Q: How does a binder grip a site that mixes acidic side chains, exposed backbone and patches of hydrocarbon? That is the problem posed by the putative divalent ion tolerance protein CutA from Nitrobacteraceae.

The target is: MADDVCIVMTTVTTPEQAKALARAVVDARLAACAQTLPISSCYRWEGKVVEDGEQMILFKTRTDQFAVLEVLLLELHPYDTPEIIRLPVDGVGEKYRAWLMGEVG

The starting nanobody is: QVQLQESGGGLVQAGGSLRLSCTTSGFTGPIKQLSWFRQAPGEEREFVGAIGVGLGLTDYADSVKGRFTISRDNAKNTFYLQMNSLKTEDTAVYYCAKADNPKGGRRVEHIAYWGQGTQVTVSS

Backbone model:
């Protein structure tokens, strides 16, 4: 099925946090790949619009692993209310999909 | 209700060491991250460091990296700031602090809970 792959996204403050969390998830085989990137965030906080720098992490994983991945992220994430978002994938290159499906689980 | 309480401050000579403690109480769930800040006279509060409970990952301001160590005990009620190789520039009131909701505890603006502070004075 085309929708058996998903991307799970979260954010943390520092590159070191991103690296450590990414490593923990991949080591647990809950994602085949974790990619991190520096981002600029704009959001409302205490009635004001603020700007901030953060680190985004994108986990490439199986859709059937999201529930387990979310549990691990809630355990390890440094924020009380972490951003945990699943993005559906409706298309993925077949060689990459085969690799991903073999590295998760 | 919710409380953060620092202790262990005092007078120490430059090059010396001191360990601060932060006891926590009144929180409904486990603390996920605890931060330390400091404020010298006439200055704004500045980040010193933080520890994340889940990964055990520490984060330090450049000015203290290599000299300060943050830890916690396994009962999860007490966090520590071990300060080694102290300099007169480290003289400040030290606060333990906790952010709330979807942000971490590195920025003053995100801190929801502050301790009362403990004075550290480093003499030459």
């Amino acid at each position: 099925m085309a929708d058996d792959v998903c991307i799970v996204m979260t954010t943390v403050t520092t590159p070191e946090q991103a690296k450590a969390l990414a490593r923990a998830v991949v080591d647990a085989r809950l994602a085949a790949c974790a990619q991190t990137l520096p981002i600029s965030s704009c959001y409302r906080w205490e009635g004001k619009v603020v700007e901030d720098g953060e680190q985004m992490i994108l986990f490439k994983t199986r859709t059937d692993q999201f529930a387990v991945l979310e549990v691990l992220l809630l355990e390890l994430h440094p924020y009380d209310t972490p951003e945990i978002i699943r993005l559906p994938v409706d298309g993925v290159g077949e060689k990459y999909r085969a690799w991903l499906m073999g590295e998760v689980g | 209700q919710v409380q953060l309480q620092e202790s262990g401050g005092g007078l120490v000579q430059a090059g010396g060491s001191l360990r601060l403690s932060c006891t926590t109480s009144g929180f409904t769930g486990p603390i996920k991250q605890l931060s330390w800040f400091r404020q010298a006279p006439g200055e704004e509060r500045e980040f010193v460091g933080a520890i994340g409970v889940g990964l055990g990952l520490t984060d330090y301001a450049d000015s203290v990296k290599g000299r300060f160590t943050i830890s916690r005990d396994n009962a999860k009620n007490t966090f520590y700031l071990q300060m080694n190789s102290l300099k007169t520039e480290d003289t400040a009131v030290y606060y333990c602090a906790k952010a709330d909701n979807p942000k971490g505890g590195r920025r003053v603006e995100h801190i929801a809970y502050w301790g009362q502070g403990t004075q550290v004075t480093v003499s030459s």

A: It has to cover the nonpolar surfaces while replacing the water that polar groups give up. All structures and binding changes here come from a computational model, and none is measured. Numbering is sequential along each chain, not an antibody scheme.

Q: Each round edits the parent, the best nanobody so far. Its Leu57, in CDR2, rests against the target's Gln17. Is Leu57Val likely to strengthen binding?

A: Yes, that is the prediction, and this becomes the parent. Val57 touches both Glu16 and Gln17 on a target helix, so a shorter, branched side chain may fit better. The binder's Lys32 also moves a hydrogen bond from the backbone of target His77 to that of Glu75.

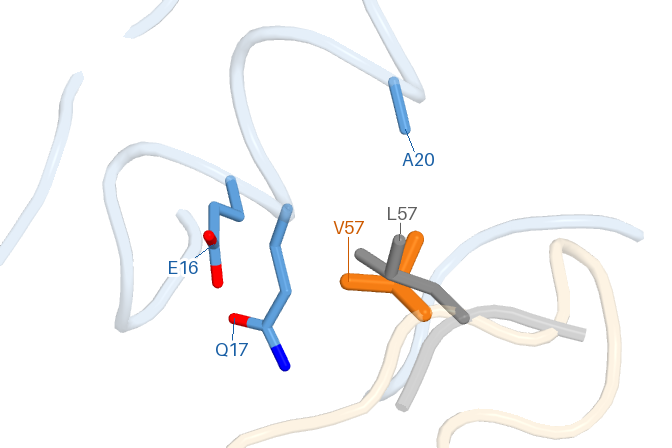
Leu57Val, with the old side chain gray, the new one orange, and target Glu16, Gln17 and Ala20 blue. Each close-up shows one of several predicted models, with close polar atoms joined by dashes; the text goes by what most predictions agree on, which may be fewer bonds.

Q: Gln33 in CDR1 touches target Pro78, and Lys98 in CDR3 forms a salt bridge with target Asp80. Does Gln33Leu + Lys98His improve recognition?

A: No, predicted recognition is about the same, and the parent stays. Leu33 still meets Pro78 and His98 hydrogen-bonds to Asp80, so keeping both target partners may suffice.

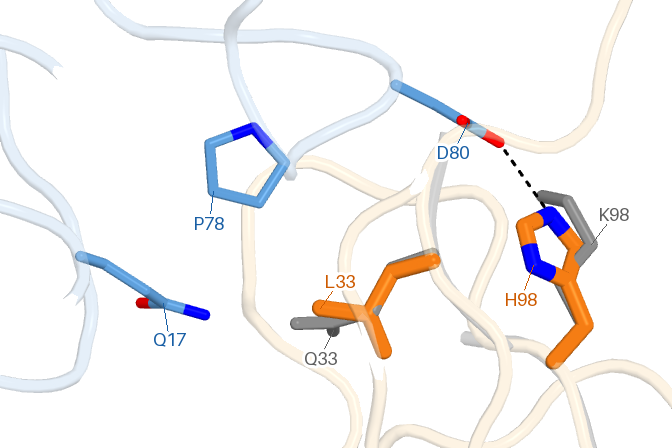
Gln33Leu + Lys98His beside target Gln17, Pro78 and Asp80.

Q: Gly52 in CDR2 has no lasting contact with the target. Verdict on Gly52Ala?

A: Beneficial in the model, and carried forward. Ala52 only grazes target Gln17 and Pro78, but the binder's Gln33 leaves Pro78 to hydrogen-bond with Gln17, which binder Leu55 now touches too. The methyl may work by settling its neighbours.

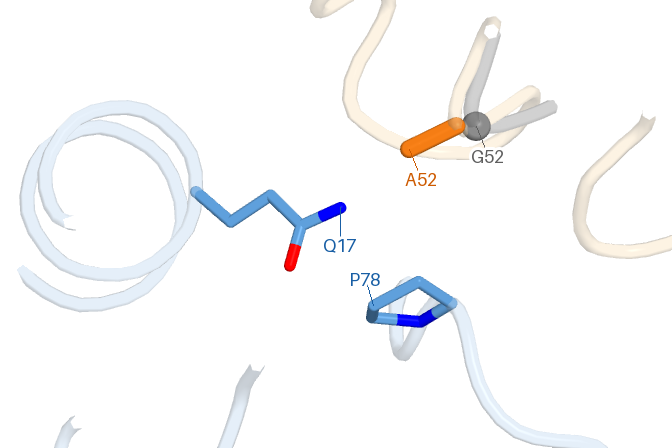
Gly52Ala beside target Gln17 and Pro78.

Q: Lys32 in CDR1 hydrogen-bonds to the backbone of target Leu74 and lies against Pro78 and Tyr79. Leu55 in CDR2 covers target Gln17, Ala20, Leu21 and Leu76. Is Lys32Arg + Leu55Val likely to strengthen binding?

A: No, it is predicted to weaken it, and the pair is dropped. Arg32 loses target Tyr79 and Val55 loses target Gln17. Reduced packing could explain this, though neither edit can be blamed alone.

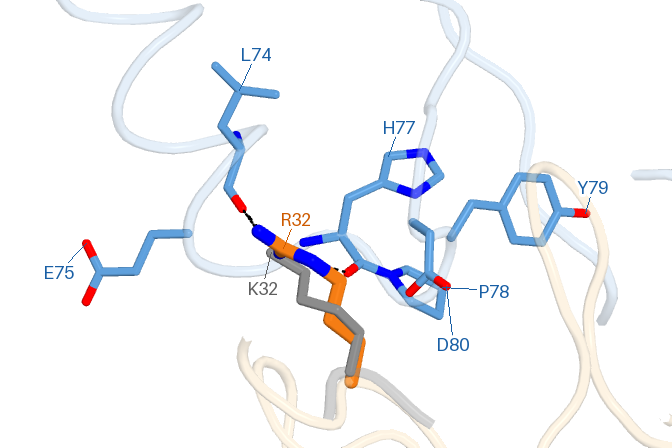
Lys32Arg beside target Leu74, His77, Pro78 and Tyr79.

Q: The parent's Gln33 hydrogen-bonds to target Gln17, and Asn101 in CDR3 leans on target Trp45. Does Gln33Glu + Asn101Gly improve recognition?

A: Yes, predicted recognition improves greatly, making this the parent. Glu33 keeps the hydrogen bond and adds target Pro78, while Gly101 bonds backbone to backbone with target Asp80 and Thr81. Binder Arg106 also gains contact with target Thr14. Glycine's flexibility may let the main chains meet, but the credit belongs to the pair.

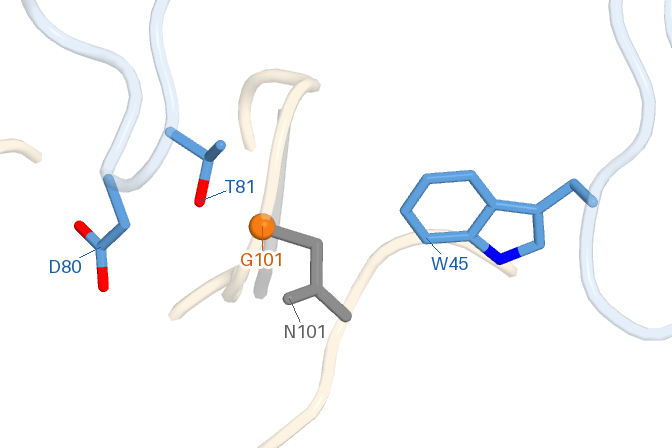
Asn101Gly beside target Trp45, Asp80 and Thr81.

Q: Glu33 now meets target Gln17 and Pro78, and Arg106 in CDR3 lies along target Thr13 and Thr14. Verdict on Glu33Met + Arg106His?

A: Neutral as computed, so neither is kept. Met33 loses the hydrogen bond but retains Pro78, and His106 still touches the threonines. That bond seems dispensable in this combination.

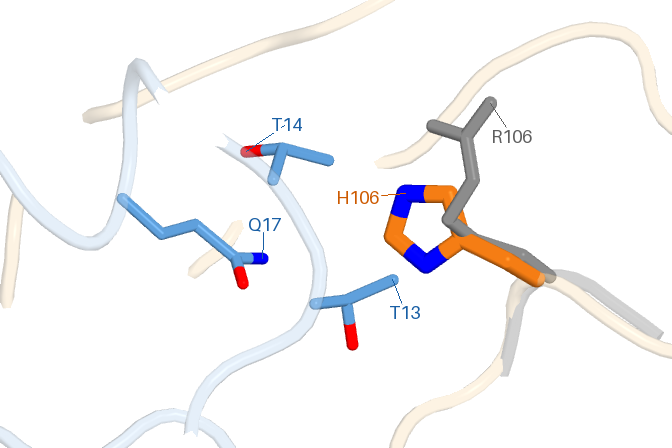
Arg106His beside target Thr13, Thr14 and Gln17.

Q: Pro102 in CDR3 sits against target Trp45 and Thr81. Is Pro102Asn likely to strengthen binding?

A: No, it is expected to be neutral, and proline stays. Asn102 keeps only Thr81, suggesting that this position's contact with the tryptophan adds little.

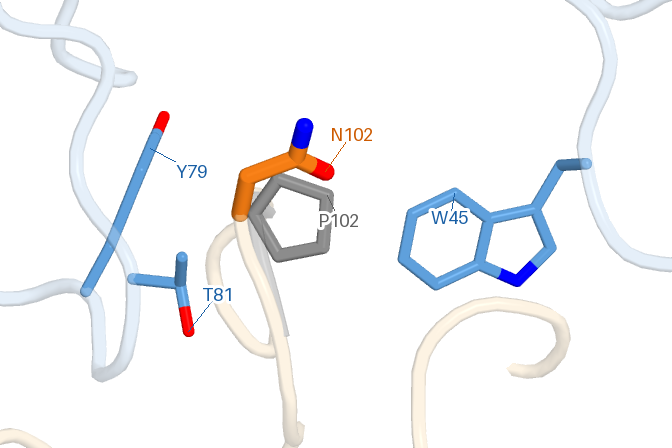
Pro102Asn beside target Trp45, Tyr79 and Thr81.

Q: Asp100 in CDR3 lies near another negative charge, the target's Asp80. Does Asp100Arg improve recognition?

A: No, modelled recognition is essentially unaffected, and the parent stands. Arg100 removes the like-charge pairing but only brushes target Trp45 and Asp80, forming no salt bridge. Water may already screen the repulsion.

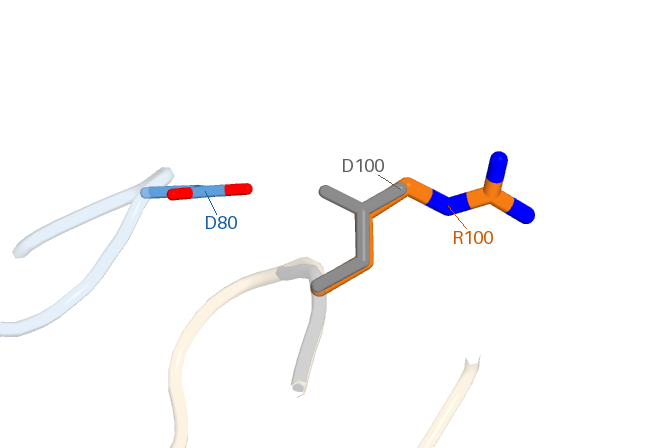
Asp100Arg beside target Asp80.

Q: The binder's Leu55 spans target Gln17, Ala20, Leu21 and Leu76, all in helices. Verdict on Leu55Asp?

A: Strongly detrimental in the prediction, so leucine stays. Asp55 hardly reaches Ala20, Leu21 and Leu76. A carboxylate is costly to strip of water, and this nonpolar patch probably offers nothing in return.

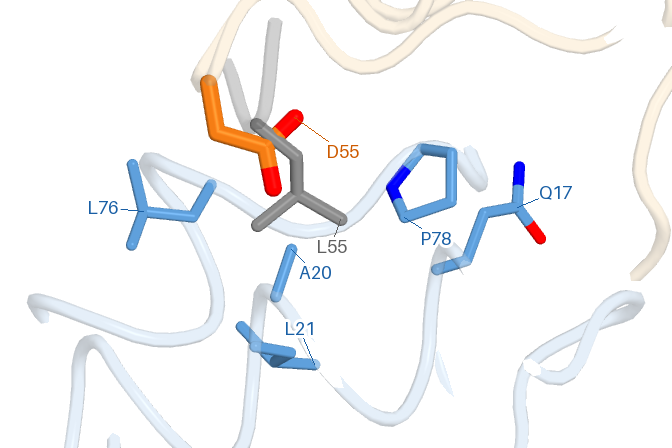
Leu55Asp beside target Gln17, Ala20, Leu21 and Leu76.

Q: Gly54 in CDR2 just skims target Glu75 and Leu76. Is Gly54Tyr likely to strengthen binding?

A: No, the predicted effect is neutral, and it is set aside. Tyr54 does settle against Leu76, and binder Leu55 gains target Pro78. The contacts do not explain why the added packing brings no benefit.

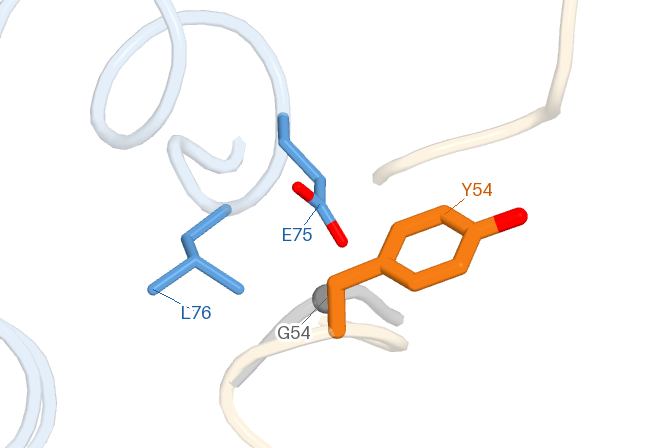
Gly54Tyr beside target Glu75 and Leu76.

Q: With Leu55 still on target Gln17, Ala20, Leu21 and Leu76, does Leu55Ile improve recognition?

A: No, computed recognition holds level, and the parent is unchanged. Ile55 loses Leu76 but keeps the rest of that patch. A hydrocarbon of the same size appears to serve about equally well.

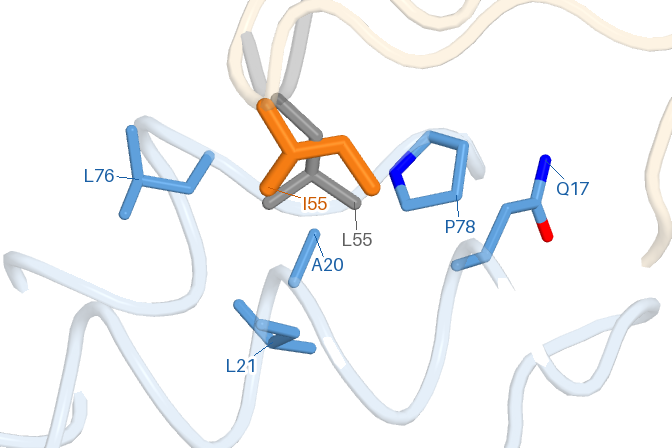
Leu55Ile beside target Gln17, Ala20, Leu21 and Leu76.

Q: In this parent, Val57 touches target Glu16. Verdict on Val57Tyr?

A: Detrimental, the model predicts, so valine remains. Tyr57 still touches Glu16, leaving no lost contact to explain the drop. Since valine also outranks leucine, the position may prefer a compact side chain.

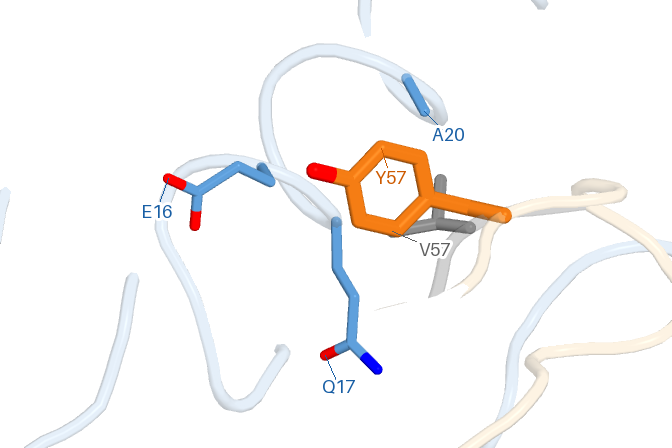
Val57Tyr beside target Glu16, Gln17 and Ala20.

Q: The binder's Asp100 still sits near target Asp80. Is the uncharged replacement Asp100Ile likely to strengthen binding?

A: No, it is modelled as neutral and is not kept. Ile100 rests against Asp80, but hydrocarbon beside an acidic residue probably earns little.

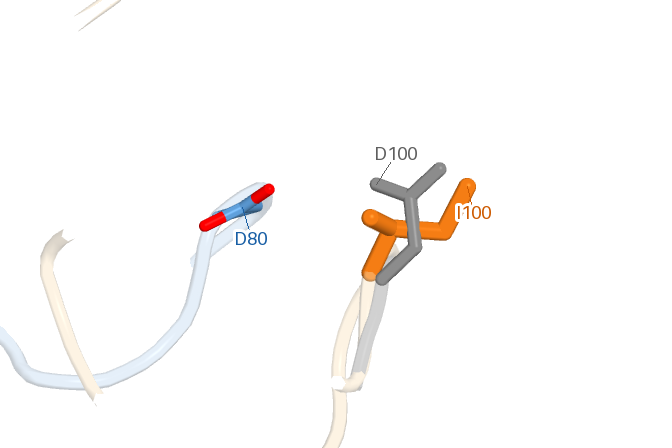
Asp100Ile beside target Asp80.

Q: Lys103 in CDR3 lies against target Tyr43 and Trp45 and forms a salt bridge with Glu54, all on strands. Does Lys103Arg improve recognition?

A: No, predicted recognition hardly moves, so lysine stays. Arg103 keeps those contacts and adds a hydrogen bond to Tyr43. Either residue seems to supply a long stem for the rings and a positive tip for the acid.

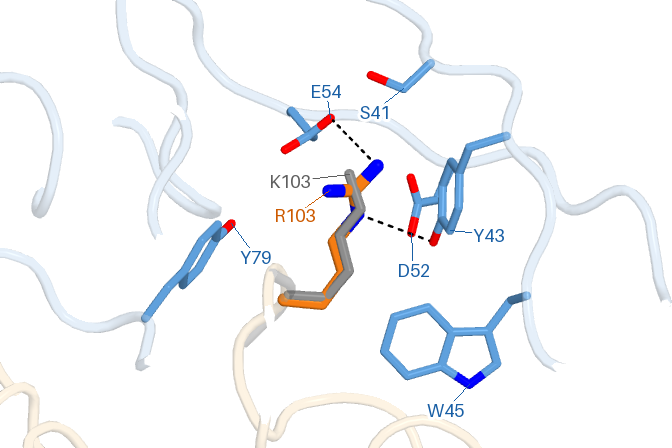
Lys103Arg beside target Tyr43, Trp45 and Glu54.

Q: Back at the binder's Pro102, against target Trp45 and Thr81, what is the verdict on Pro102Leu?

A: Neutral by prediction, leaving the parent in place. Leu102 preserves both contacts. With asparagine also tolerated, the loop apparently does not depend on proline's rigid ring.

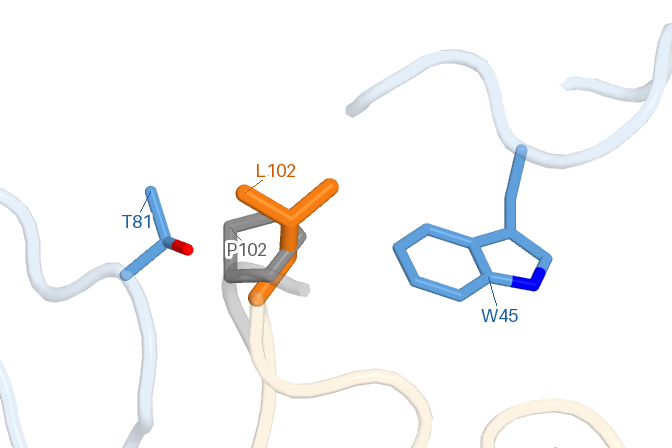
Pro102Leu beside target Trp45 and Thr81.

Q: Leu55 covers target Gln17, Ala20, Leu21 and Leu76, while Lys103 engages target Tyr43, Trp45 and Glu54. Is Leu55Gln + Lys103Phe likely to strengthen binding?

A: No, weaker binding is expected, and both are discarded. Gln55 loses Gln17 and Leu21, and Phe103 keeps the aromatic contacts but gives up the salt bridge. Either loss could be responsible, or both.

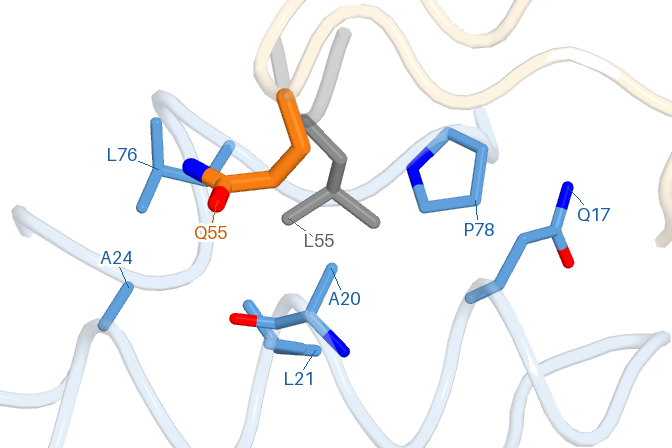
Leu55Gln beside target Gln17, Ala20, Leu21 and Leu76.

Q: Asp100Tyr puts a ring in place of the binder's acid near target Asp80. Does it improve recognition?

A: No, recognition is computed to be much the same, and aspartate remains. Tyr100 makes only glancing contact with target Trp45 and Asp80. Positive, aliphatic and aromatic replacements all come out level, so the like charges probably cost little.

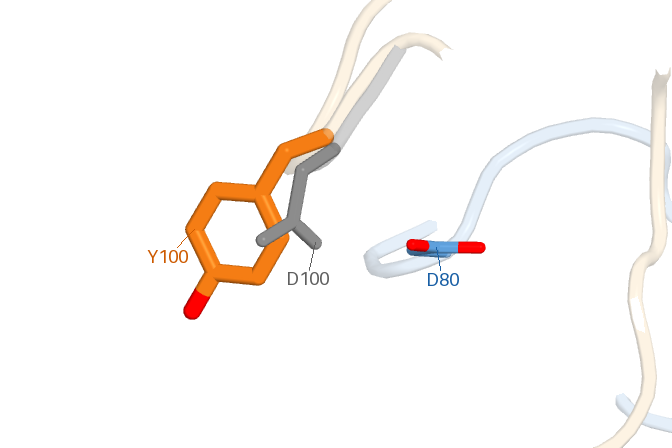
Asp100Tyr beside target Asp80.

Q: The binder's Arg106 rests on the target loop at Thr13 and Thr14. Verdict on Arg106Tyr?

A: Neutral in the model, and not carried forward. Tyr106 covers the same threonines, as histidine does, suggesting that this contact needs no positive charge.

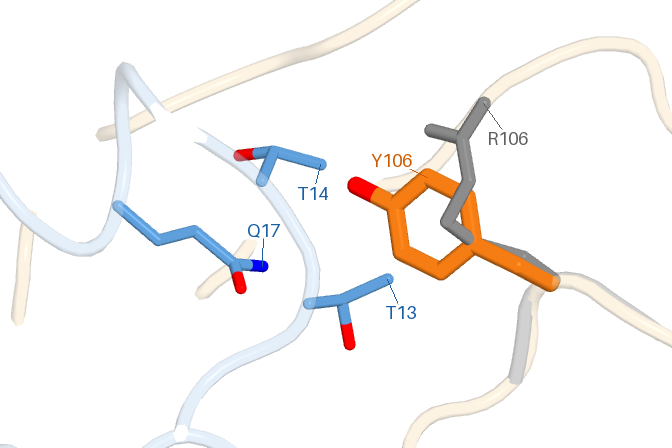
Arg106Tyr beside target Thr13, Thr14 and Gln17.

Q: Asp59 in CDR2 only grazes target Thr14. Is Asp59Gly likely to strengthen binding?

A: No, it is predicted to be neutral, so the parent stays. Gly59 makes no persistent contact, and there is probably little to lose here. Binder Lys32 also lets go of target His77 and Tyr79 without evident cost.

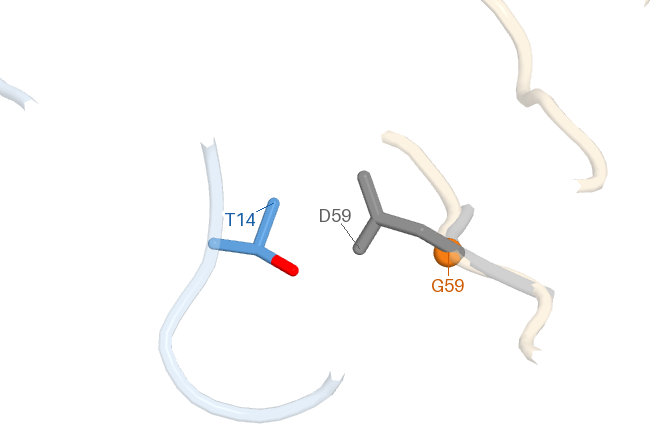
Asp59Gly beside target Thr14.

Q: Which design ranks best overall?

A: The one carrying Gln33Glu + Gly52Ala + Leu57Val + Asn101Gly. It is predicted to bind far better than the start, and its interface is modelled with confidence.

Its sequence is: QVQLQESGGGLVQAGGSLRLSCTTSGFTGPIKELSWFRQAPGEEREFVGAIAVGLGVTDYADSVKGRFTISRDNAKNTFYLQMNSLKTEDTAVYYCAKADGPKGGRRVEHIAYWGQGTQVTVSS

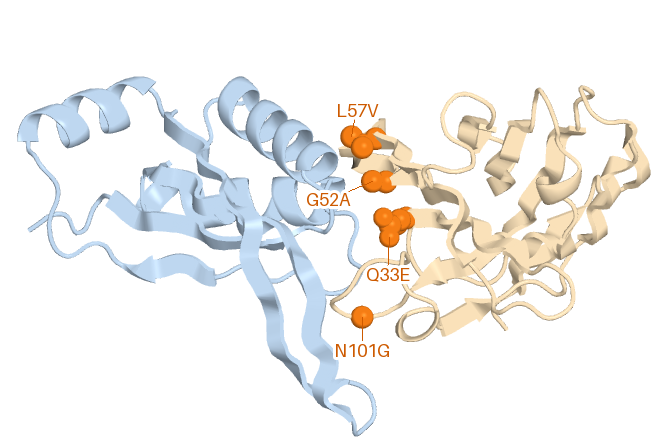
The whole final complex, with the target pale blue, the binder pale orange and the side chains that differ from the start as orange spheres.

Q: What does this target want from a binder?

A: Against the target's helices, the predictions favor leucine or isoleucine at binder position 55, a compact valine at 57 and alanine at 52. They also favor Glu33 together with Gly101, whose backbone pairs with target Asp80 and Thr81.

Around these, binder Lys32 holds the backbone of target Leu74 and His77, and binder Lys98 pairs with target Asp80. A long positive side chain at 103 suits target Tyr43, Trp45 and Glu54. The binder's Arg107 forms a salt bridge with target Asp52, while its Glu109 and His110 engage the target's aromatic patch, though no round tests those three.

The predictions argue most strongly against aspartate at 55, and also against tyrosine at 57 and the pairs Lys32Arg + Leu55Val and Leu55Gln + Lys103Phe. Binder positions 54, 59, 100, 102 and 106 accept the replacements tried without predicted gain, so an added contact or a removed like charge is not enough by itself.